Client: Which surface of the target does this minibinder cover?

Consultant: It covers a mostly helical face of a bacterial HD domain-containing protein, where nonpolar and aromatic side chains lie among charged ones, along with neighbouring loops. Every structure and binding effect here is computed, not measured.

Client: The target sequence is: MNKILSEMRDYFGEDERRVEHAGKVLYYAGRILKKENANPDVVIPAAILHDIGIKECERKYLSTNGQLQEKEGPPIARKILEKLKIKPEIIKEVCEIIASHHSKGEINTLNFKVLWDADWLVNLRDEYDIKDTKRLKRIIDKVFLTEEGKRIAGLIYLRSRKR

The 65-residue starting binder is: SELEELFEIFKEKLEEIYENFKRAKAANGSTEVFLDFLAQLQALLAEYPEVQEHEDFEEVFLRYI

The predicted pose of the binder on its target:
Amino acid sequence: MNKILSEMRDYFGEDERRVEHAGKVLYYAGRILKKENANPDVVIPAAILHDIGIKECERKYLSTNGQLQEKEGPPIARKILEKLKIKPEIIKEVCEIIASHHSKGEINTLNFKVLWDADWLVNLRDEYDIKDTKRLKRIIDKVFLTEEGKRIAGLIYLRSRKR
Amino acid sequence: SELEELFEIFKEKLEEIYENFKRAKAANGSTEVFLDFLAQLQALLAEYPEVQEHEDFEEVFLRYI
């Protein structure tokens, strides 16, 4: 078991939803990494820890607002990664990605893009009516930032138009 | 075809892994069980890498994750 993954699971405890979400995002990030030239040393920890701030946000603010998560997540991720003796430059980049993961703001590295797409692959099925293929195609084209993320999204959500 | 045969074998093994996960979850209930399940799925995909090219792969696999 990846040690960062174990720390994430321990942090969330029996919160099945949060642990399962992180696991699914990690899975898709791994698939995108096979085809995109991003750095797994950054992407894998970022995928595991991207939502780590949710628990504190719920406790402090009774909210999962994206800006609040971006504030609360990085200190928690830093503590976990420092405990595991991860290289400081990796910790810095992971924290920057977590600080931006709801608002495609200033960060535009390939590492960020892989995480962004992986998170969208997981969330897209819950956010939109999959029957409206034309609208869904526009969303995929607008939102996804890597070619591989777009390809996977198309296979999952747009394939039914092929007959 | 060879791909169709591999995909059928993959689906059988995928279902077996899923059934083991359901039993483990019922017995233990820990979130570790789900993460172990995902690790087994990744190992299965590594054993049968060609199945990802099957036209039905994403639809089938989505049922388990």

How do they meet?

Consultant: The binder's second helix lays T31, F34, L35, L38 and L45 along the target's N-terminal region, including V19, G23 and Y27. Its fourth helix and tail reach the target's Y27, R31, L155 and I156. Salt bridges link binder K25 to target E16 and E20, binder E32 to target R9, binder D56 to target R159, and binder E58 to target R31.

Client: What does I65E do to the starting design?

Consultant: It underperforms badly in silico. At the binder's C-terminus, I65 rests against the target's Y27, and its backbone hydrogen-bonds to the target's K24. With glutamate, the binder cannot be placed reliably, so there are no new contacts to interpret. A charge may be unwelcome where a nonpolar group meets the ring. The start remains the working design.

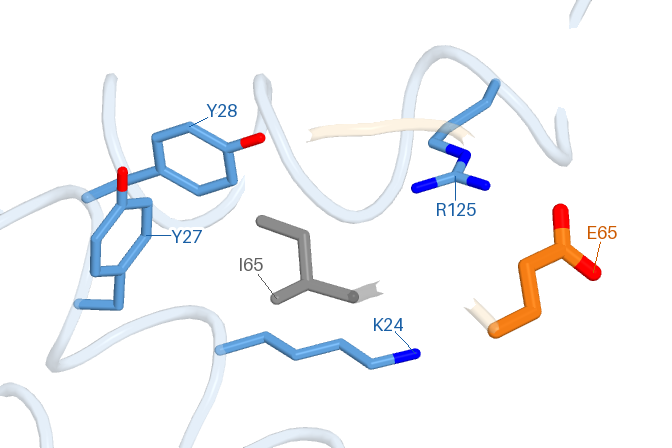
I65E is overlaid on the earlier design's pose near target K24, Y27, Y28 and R125, with the old side chain gray, the new one orange and target residues blue. Dashes in these pictures mark polar contacts in a single prediction; a bond that most other predictions lack is treated as absent in the text.

Client: What about F21Y, in the first helix?

Consultant: This design is a better predicted binder. The phenylalanine has no consistent contact with the target, while the tyrosine just grazes the target's E20. Binder T31 also gains a backbone hydrogen bond to target E14. A hydroxyl may suit this polar edge, though so faint a contact explains little. F21Y joins the working design.

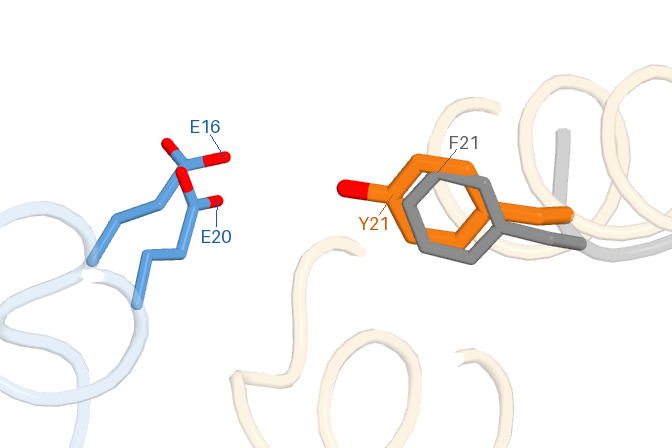
F21Y is shown with the target's E16 and E20.

Client: How does F34H fare?

Consultant: It scores far below the working design and is dropped. F34, in the binder's second helix, lies against the target's E20 and K24, probably along the hydrocarbon parts of their side chains. The histidine design yields no trustworthy arrangement of the complex, so I can only infer that a smaller, more polar ring covers that surface poorly.

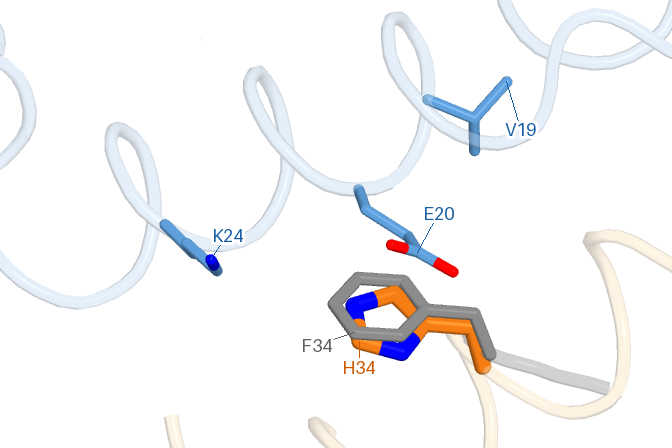
F34H appears beside the target's V19, E20 and K24.

Client: And L45I+F61V together?

Consultant: The pair outperforms the working design by a wide margin in silico. Binder positions 45 and 61, in the second and fourth helices, touch the target's Y27 both before and after. The gains come nearby: binder L41 meets target Y27, binder F57 meets target R31, and binder E58 meets target I152. The beta-branched replacements may let the helices settle more snugly, but neither edit can be credited alone. Both are carried forward.

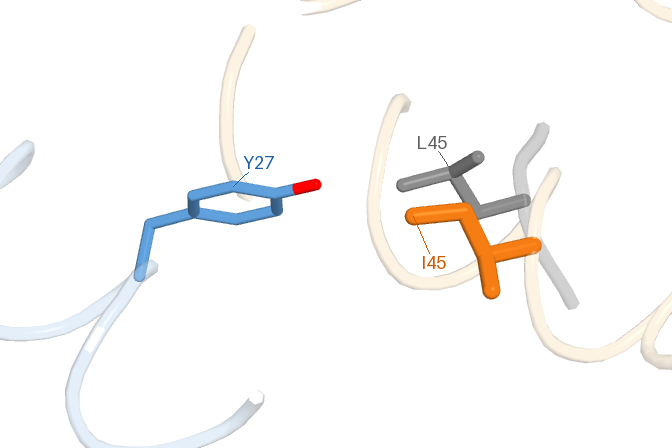
L45I is shown against the target's Y27.

Client: What happens with L62A?

Consultant: It scores above the working design and is kept. In the binder's fourth helix, leucine contacts the target's R125 and I156, whereas alanine retains only I156. Losing a contact need not hurt, and one reading is that the larger side chain crowds this spot.

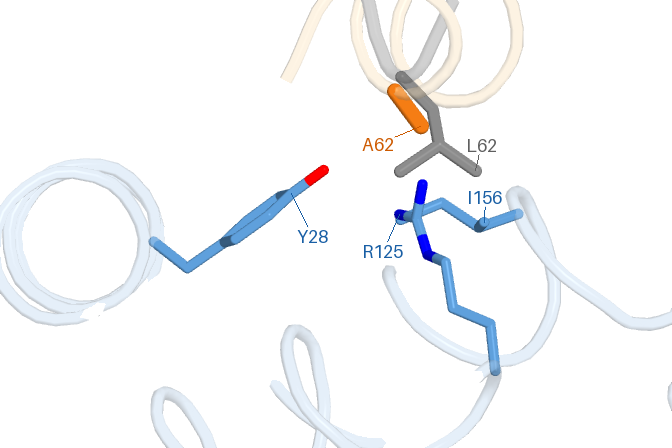
L62A is drawn with the target's Y28, R125 and I156.

Client: How does T31S+L38M compare?

Consultant: It scores about level, so neither edit stays. In the binder's second helix, serine keeps threonine's contacts with target E16 and V19, but loses target E14 and the hydrogen bond to the backbone of target G13. Methionine touches the target's Y27, where leucine touches its G23. Each edit may be tolerated, or their effects may cancel.

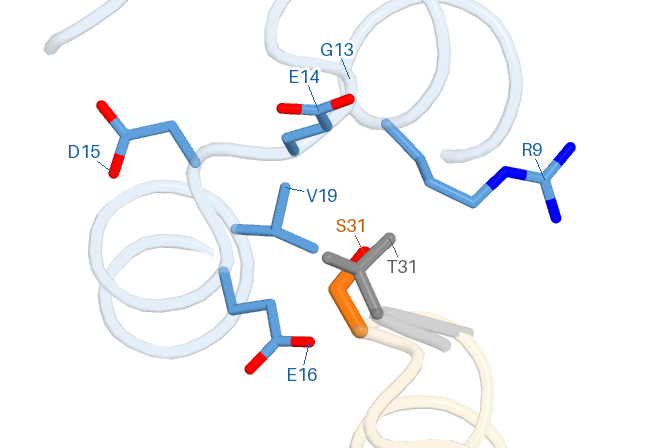
T31S is shown among the target's R9, G13, E14, D15, E16 and V19.

Client: What does F34N give?

Consultant: A poorer predicted binder, so F34 stays. Asparagine still reaches the target's E20 but no longer its K24. Binder I65 picks up contact with that lysine, while binder Q52 loses its hold on target R31 and K34. Taken with the histidine design, this suggests that position 34 favors a large nonpolar surface.

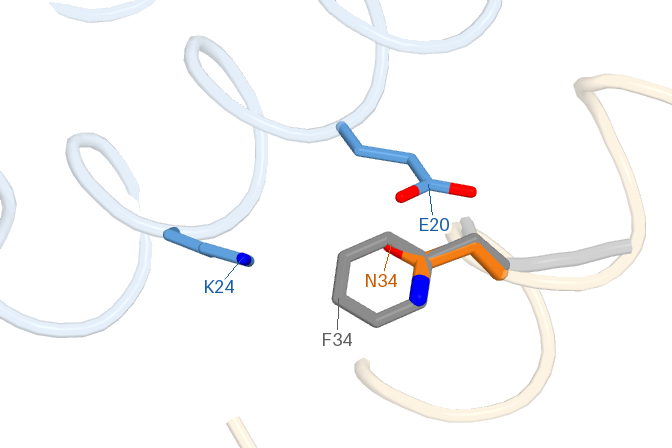
F34N appears with the target's E20 and K24.

Client: What about I65L?

Consultant: The two designs are about even in silico. Leucine reproduces what isoleucine does in the working design, leaning on the target's Y27 and Y28 and keeping the backbone hydrogen bond to its K24. The exact branching of this nonpolar side chain seems unimportant. The binder keeps I65.

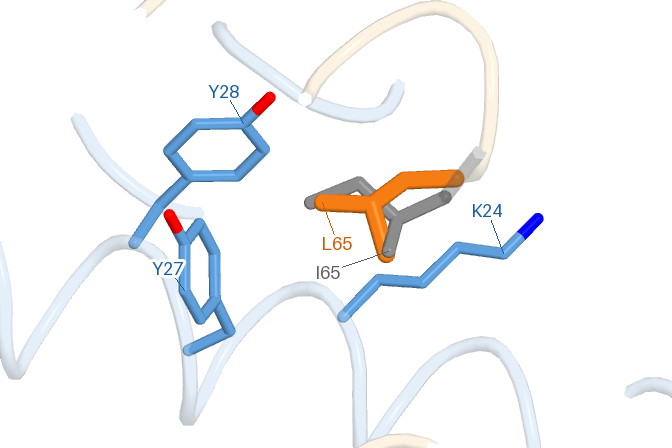
I65L is shown beside the target's K24, Y27 and Y28.

Client: And E59A, in the fourth helix?

Consultant: Predicted binding is essentially unchanged. Glutamate and alanine alike only brush the target's L155 and I156, so this side chain probably contributes little to the interface. The edit is not carried forward.

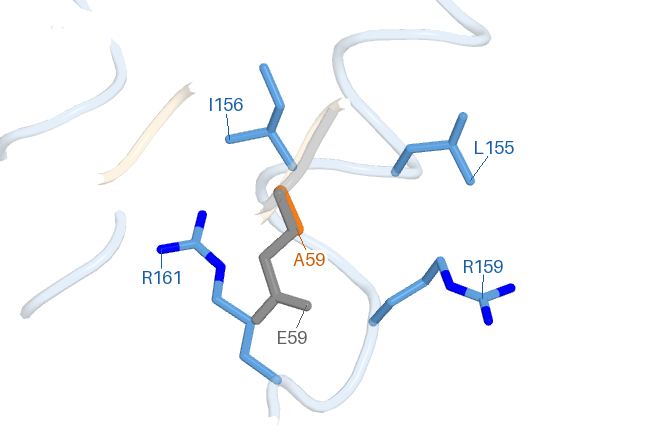
E59A is drawn near the target's L155, I156, R159 and R161.

Client: How does E32G+I45M do?

Consultant: It roughly ties with the working design, which stays as it is. Glycine gives up glutamate's salt bridge to target R9 and its contact with target M1, merely skimming the target's R9 and V19. Methionine keeps the contact with target Y27 and extends to target R31. Elsewhere, binder I65 gains target K24, binder Q42 leaves target Y27, and binder Q52 leaves target R31 and K34. Gains may offset losses, but the two edits cannot be separated here.

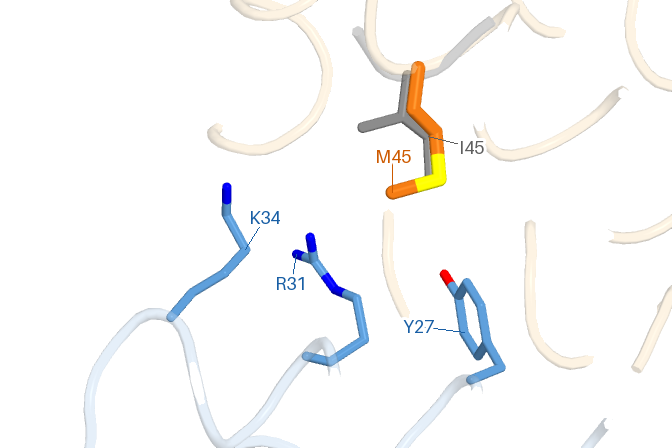
I45M is shown with the target's Y27, R31 and K34.

Client: What is the effect of Q42V?

Consultant: It performs much the same in silico and is left out. From the binder's second helix, either glutamine or valine sits against the target's Y27. Making this contact more nonpolar brings no evident advantage.

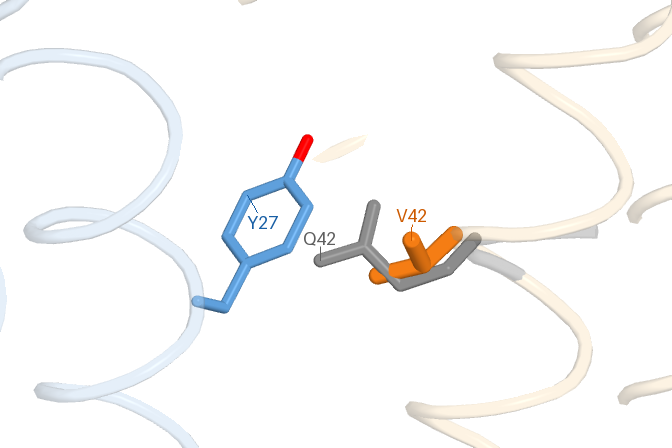
Q42V appears next to the target's Y27.

Client: What about E58I?

Consultant: It scores on a par with the working design. E58, in the binder's fourth helix, forms a salt bridge with the target's R31 and lies against its I152 and L155. Isoleucine has no such bridge and contacts the target's L155 and I156. Binder I65 gains target K24, while binder Q42 and I45 lose target Y27, and binder Q52 loses its hydrogen bond to target K34. Nonpolar contact might compensate, or the bridge might matter little. E58 stays.

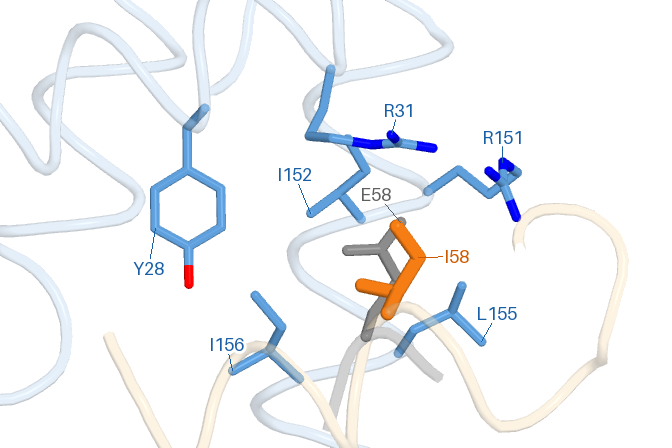
E58I is shown among the target's Y28, R31, R151, I152, L155 and I156.

Client: And E58Q?

Consultant: This is an equally good predicted binder, or nearly so, and is not adopted. Glutamine keeps the contacts with target I152 and L155 without the salt bridge. Binder E55 gains contact with target R159, binder I45 loses target Y27, and binder Q52 loses its bond to target K34. Since glutamine is close to glutamate in shape, the charge itself appears dispensable.

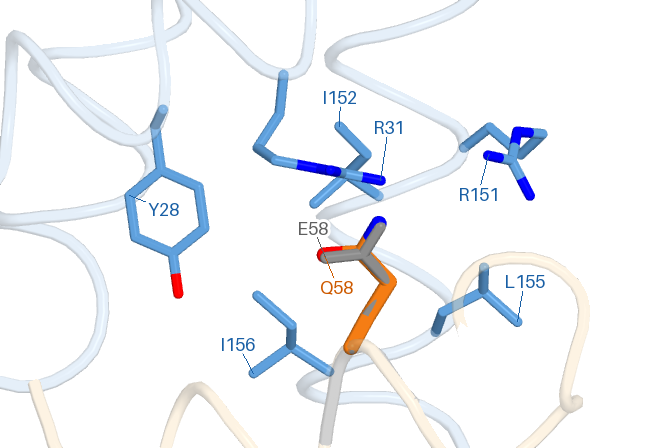
E58Q is drawn with the target's Y28, R31, R151, I152, L155 and I156.

Client: How does E58W turn out?

Consultant: It underperforms heavily in silico and is set aside. Tryptophan spreads over the target's Y27, Y28, R31, I152, L155 and I156, and binder I65 gains target K24. However, binder Q52 and F57 lose target R31, and Q52 also loses its bond to target K34. The missing salt bridge is an unlikely cause, because isoleucine and glutamine lack it too. More plausibly, the bulky ring disturbs how its neighbours fit.

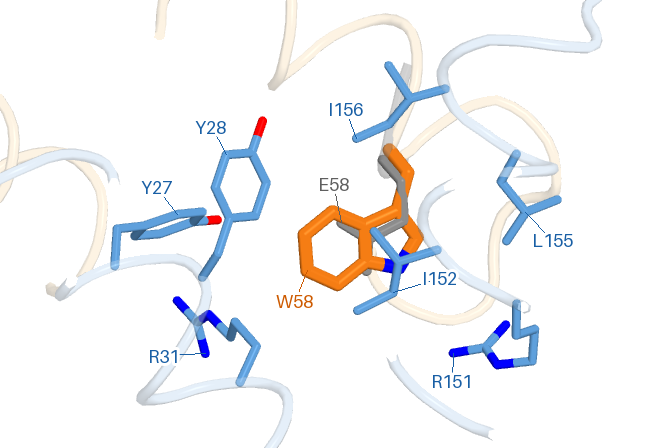
E58W appears among the target's Y27, Y28, R31, R151, I152, L155 and I156.

Client: What does L38K do?

Consultant: It makes a much poorer predicted binder, so L38 stays. Leucine covers the target's G23, where the absence of a side chain leaves room for a nonpolar group. Lysine makes only glancing contact with the target's G23, K24 and Y27. Binder F34 loses target K24, and binder Q42 and I45 lose target Y27, although binder E55 gains target R159. Burying a charge here probably unsettles the second helix, whereas uncharged methionine is tolerated, at least alongside T31S.

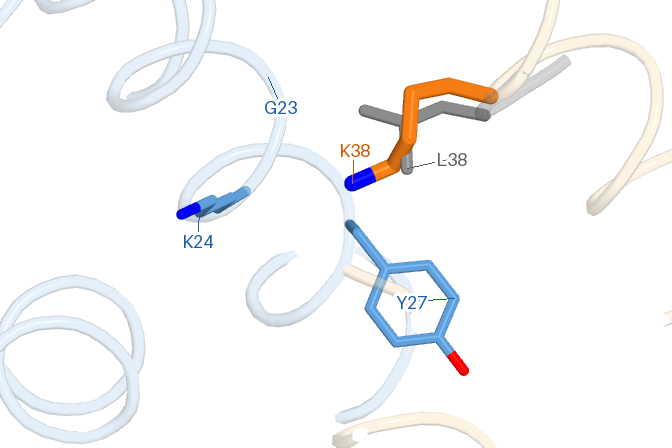
L38K is shown with the target's G23, K24 and Y27.

Client: And I65E, made on the current working design?

Consultant: It scores far below that design and is discarded. Glutamate touches and hydrogen-bonds to the target's Y28, but loses isoleucine's contact with target Y27 and the backbone bond to target K24. Binder E59 gains a salt bridge to target R161. Farther off, binder K25 loses its bridges to target E16 and E20, and binder T31 loses its bond to target G13. This suggests that a charged side chain at the tail shifts the whole binder.

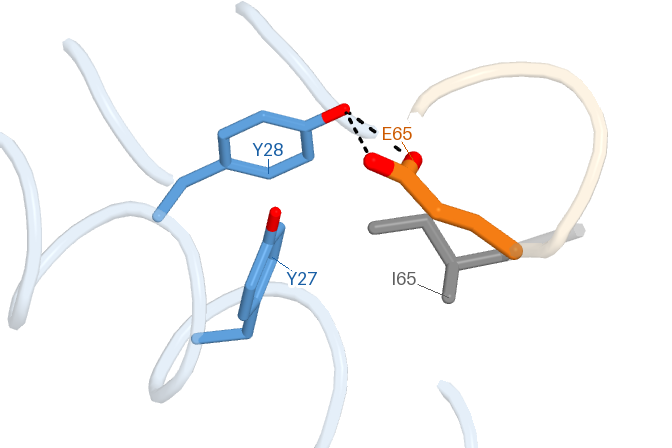
I65E is drawn beside the target's Y27 and Y28.

Client: Which design ranks best overall?

Consultant: The one carrying F21Y+L45I+F61V+L62A, which far outperforms the start in silico and has a confidently modelled interface. Its sequence is: SELEELFEIFKEKLEEIYENYKRAKAANGSTEVFLDFLAQLQALIAEYPEVQEHEDFEEVVARYI

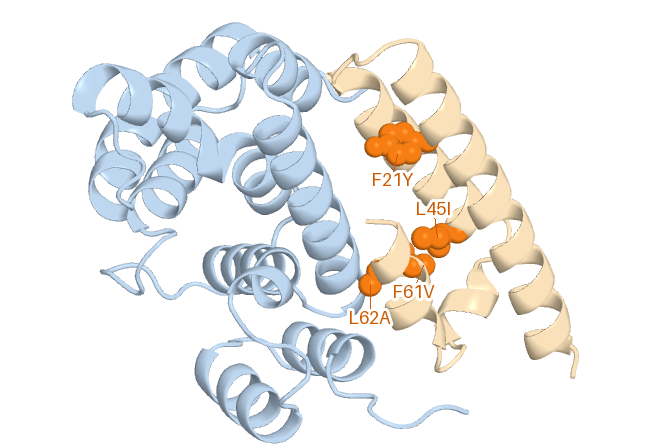
The whole final complex shows the target in pale blue and the binder in pale orange, with side chains that differ from the start as orange spheres.

Client: So what does this target want from a binder?

Consultant: The predictions favor nonpolar cover along the target helix bearing E20, G23, K24, Y27 and Y28. On the binder, that means phenylalanine at 34, an uncharged, leucine-like residue at 38, and isoleucine or leucine at 65. They also favor the binder's I45 and V61 as a pair around target Y27, a small residue at 62 facing target I156, and tyrosine at 21 by the polar edge.

Salt bridges from binder K25 and D56 and the nonpolar contacts of binder L35 are present in the best model, though no edit tests them. Binder positions 42 and 59 accept the replacements tried, and 58 accepts medium-sized side chains with or without a negative charge. The predictions disfavor smaller polar residues at 34, lysine at 38, glutamate at 65 and tryptophan's bulk at 58, even though that ring touches more of the target.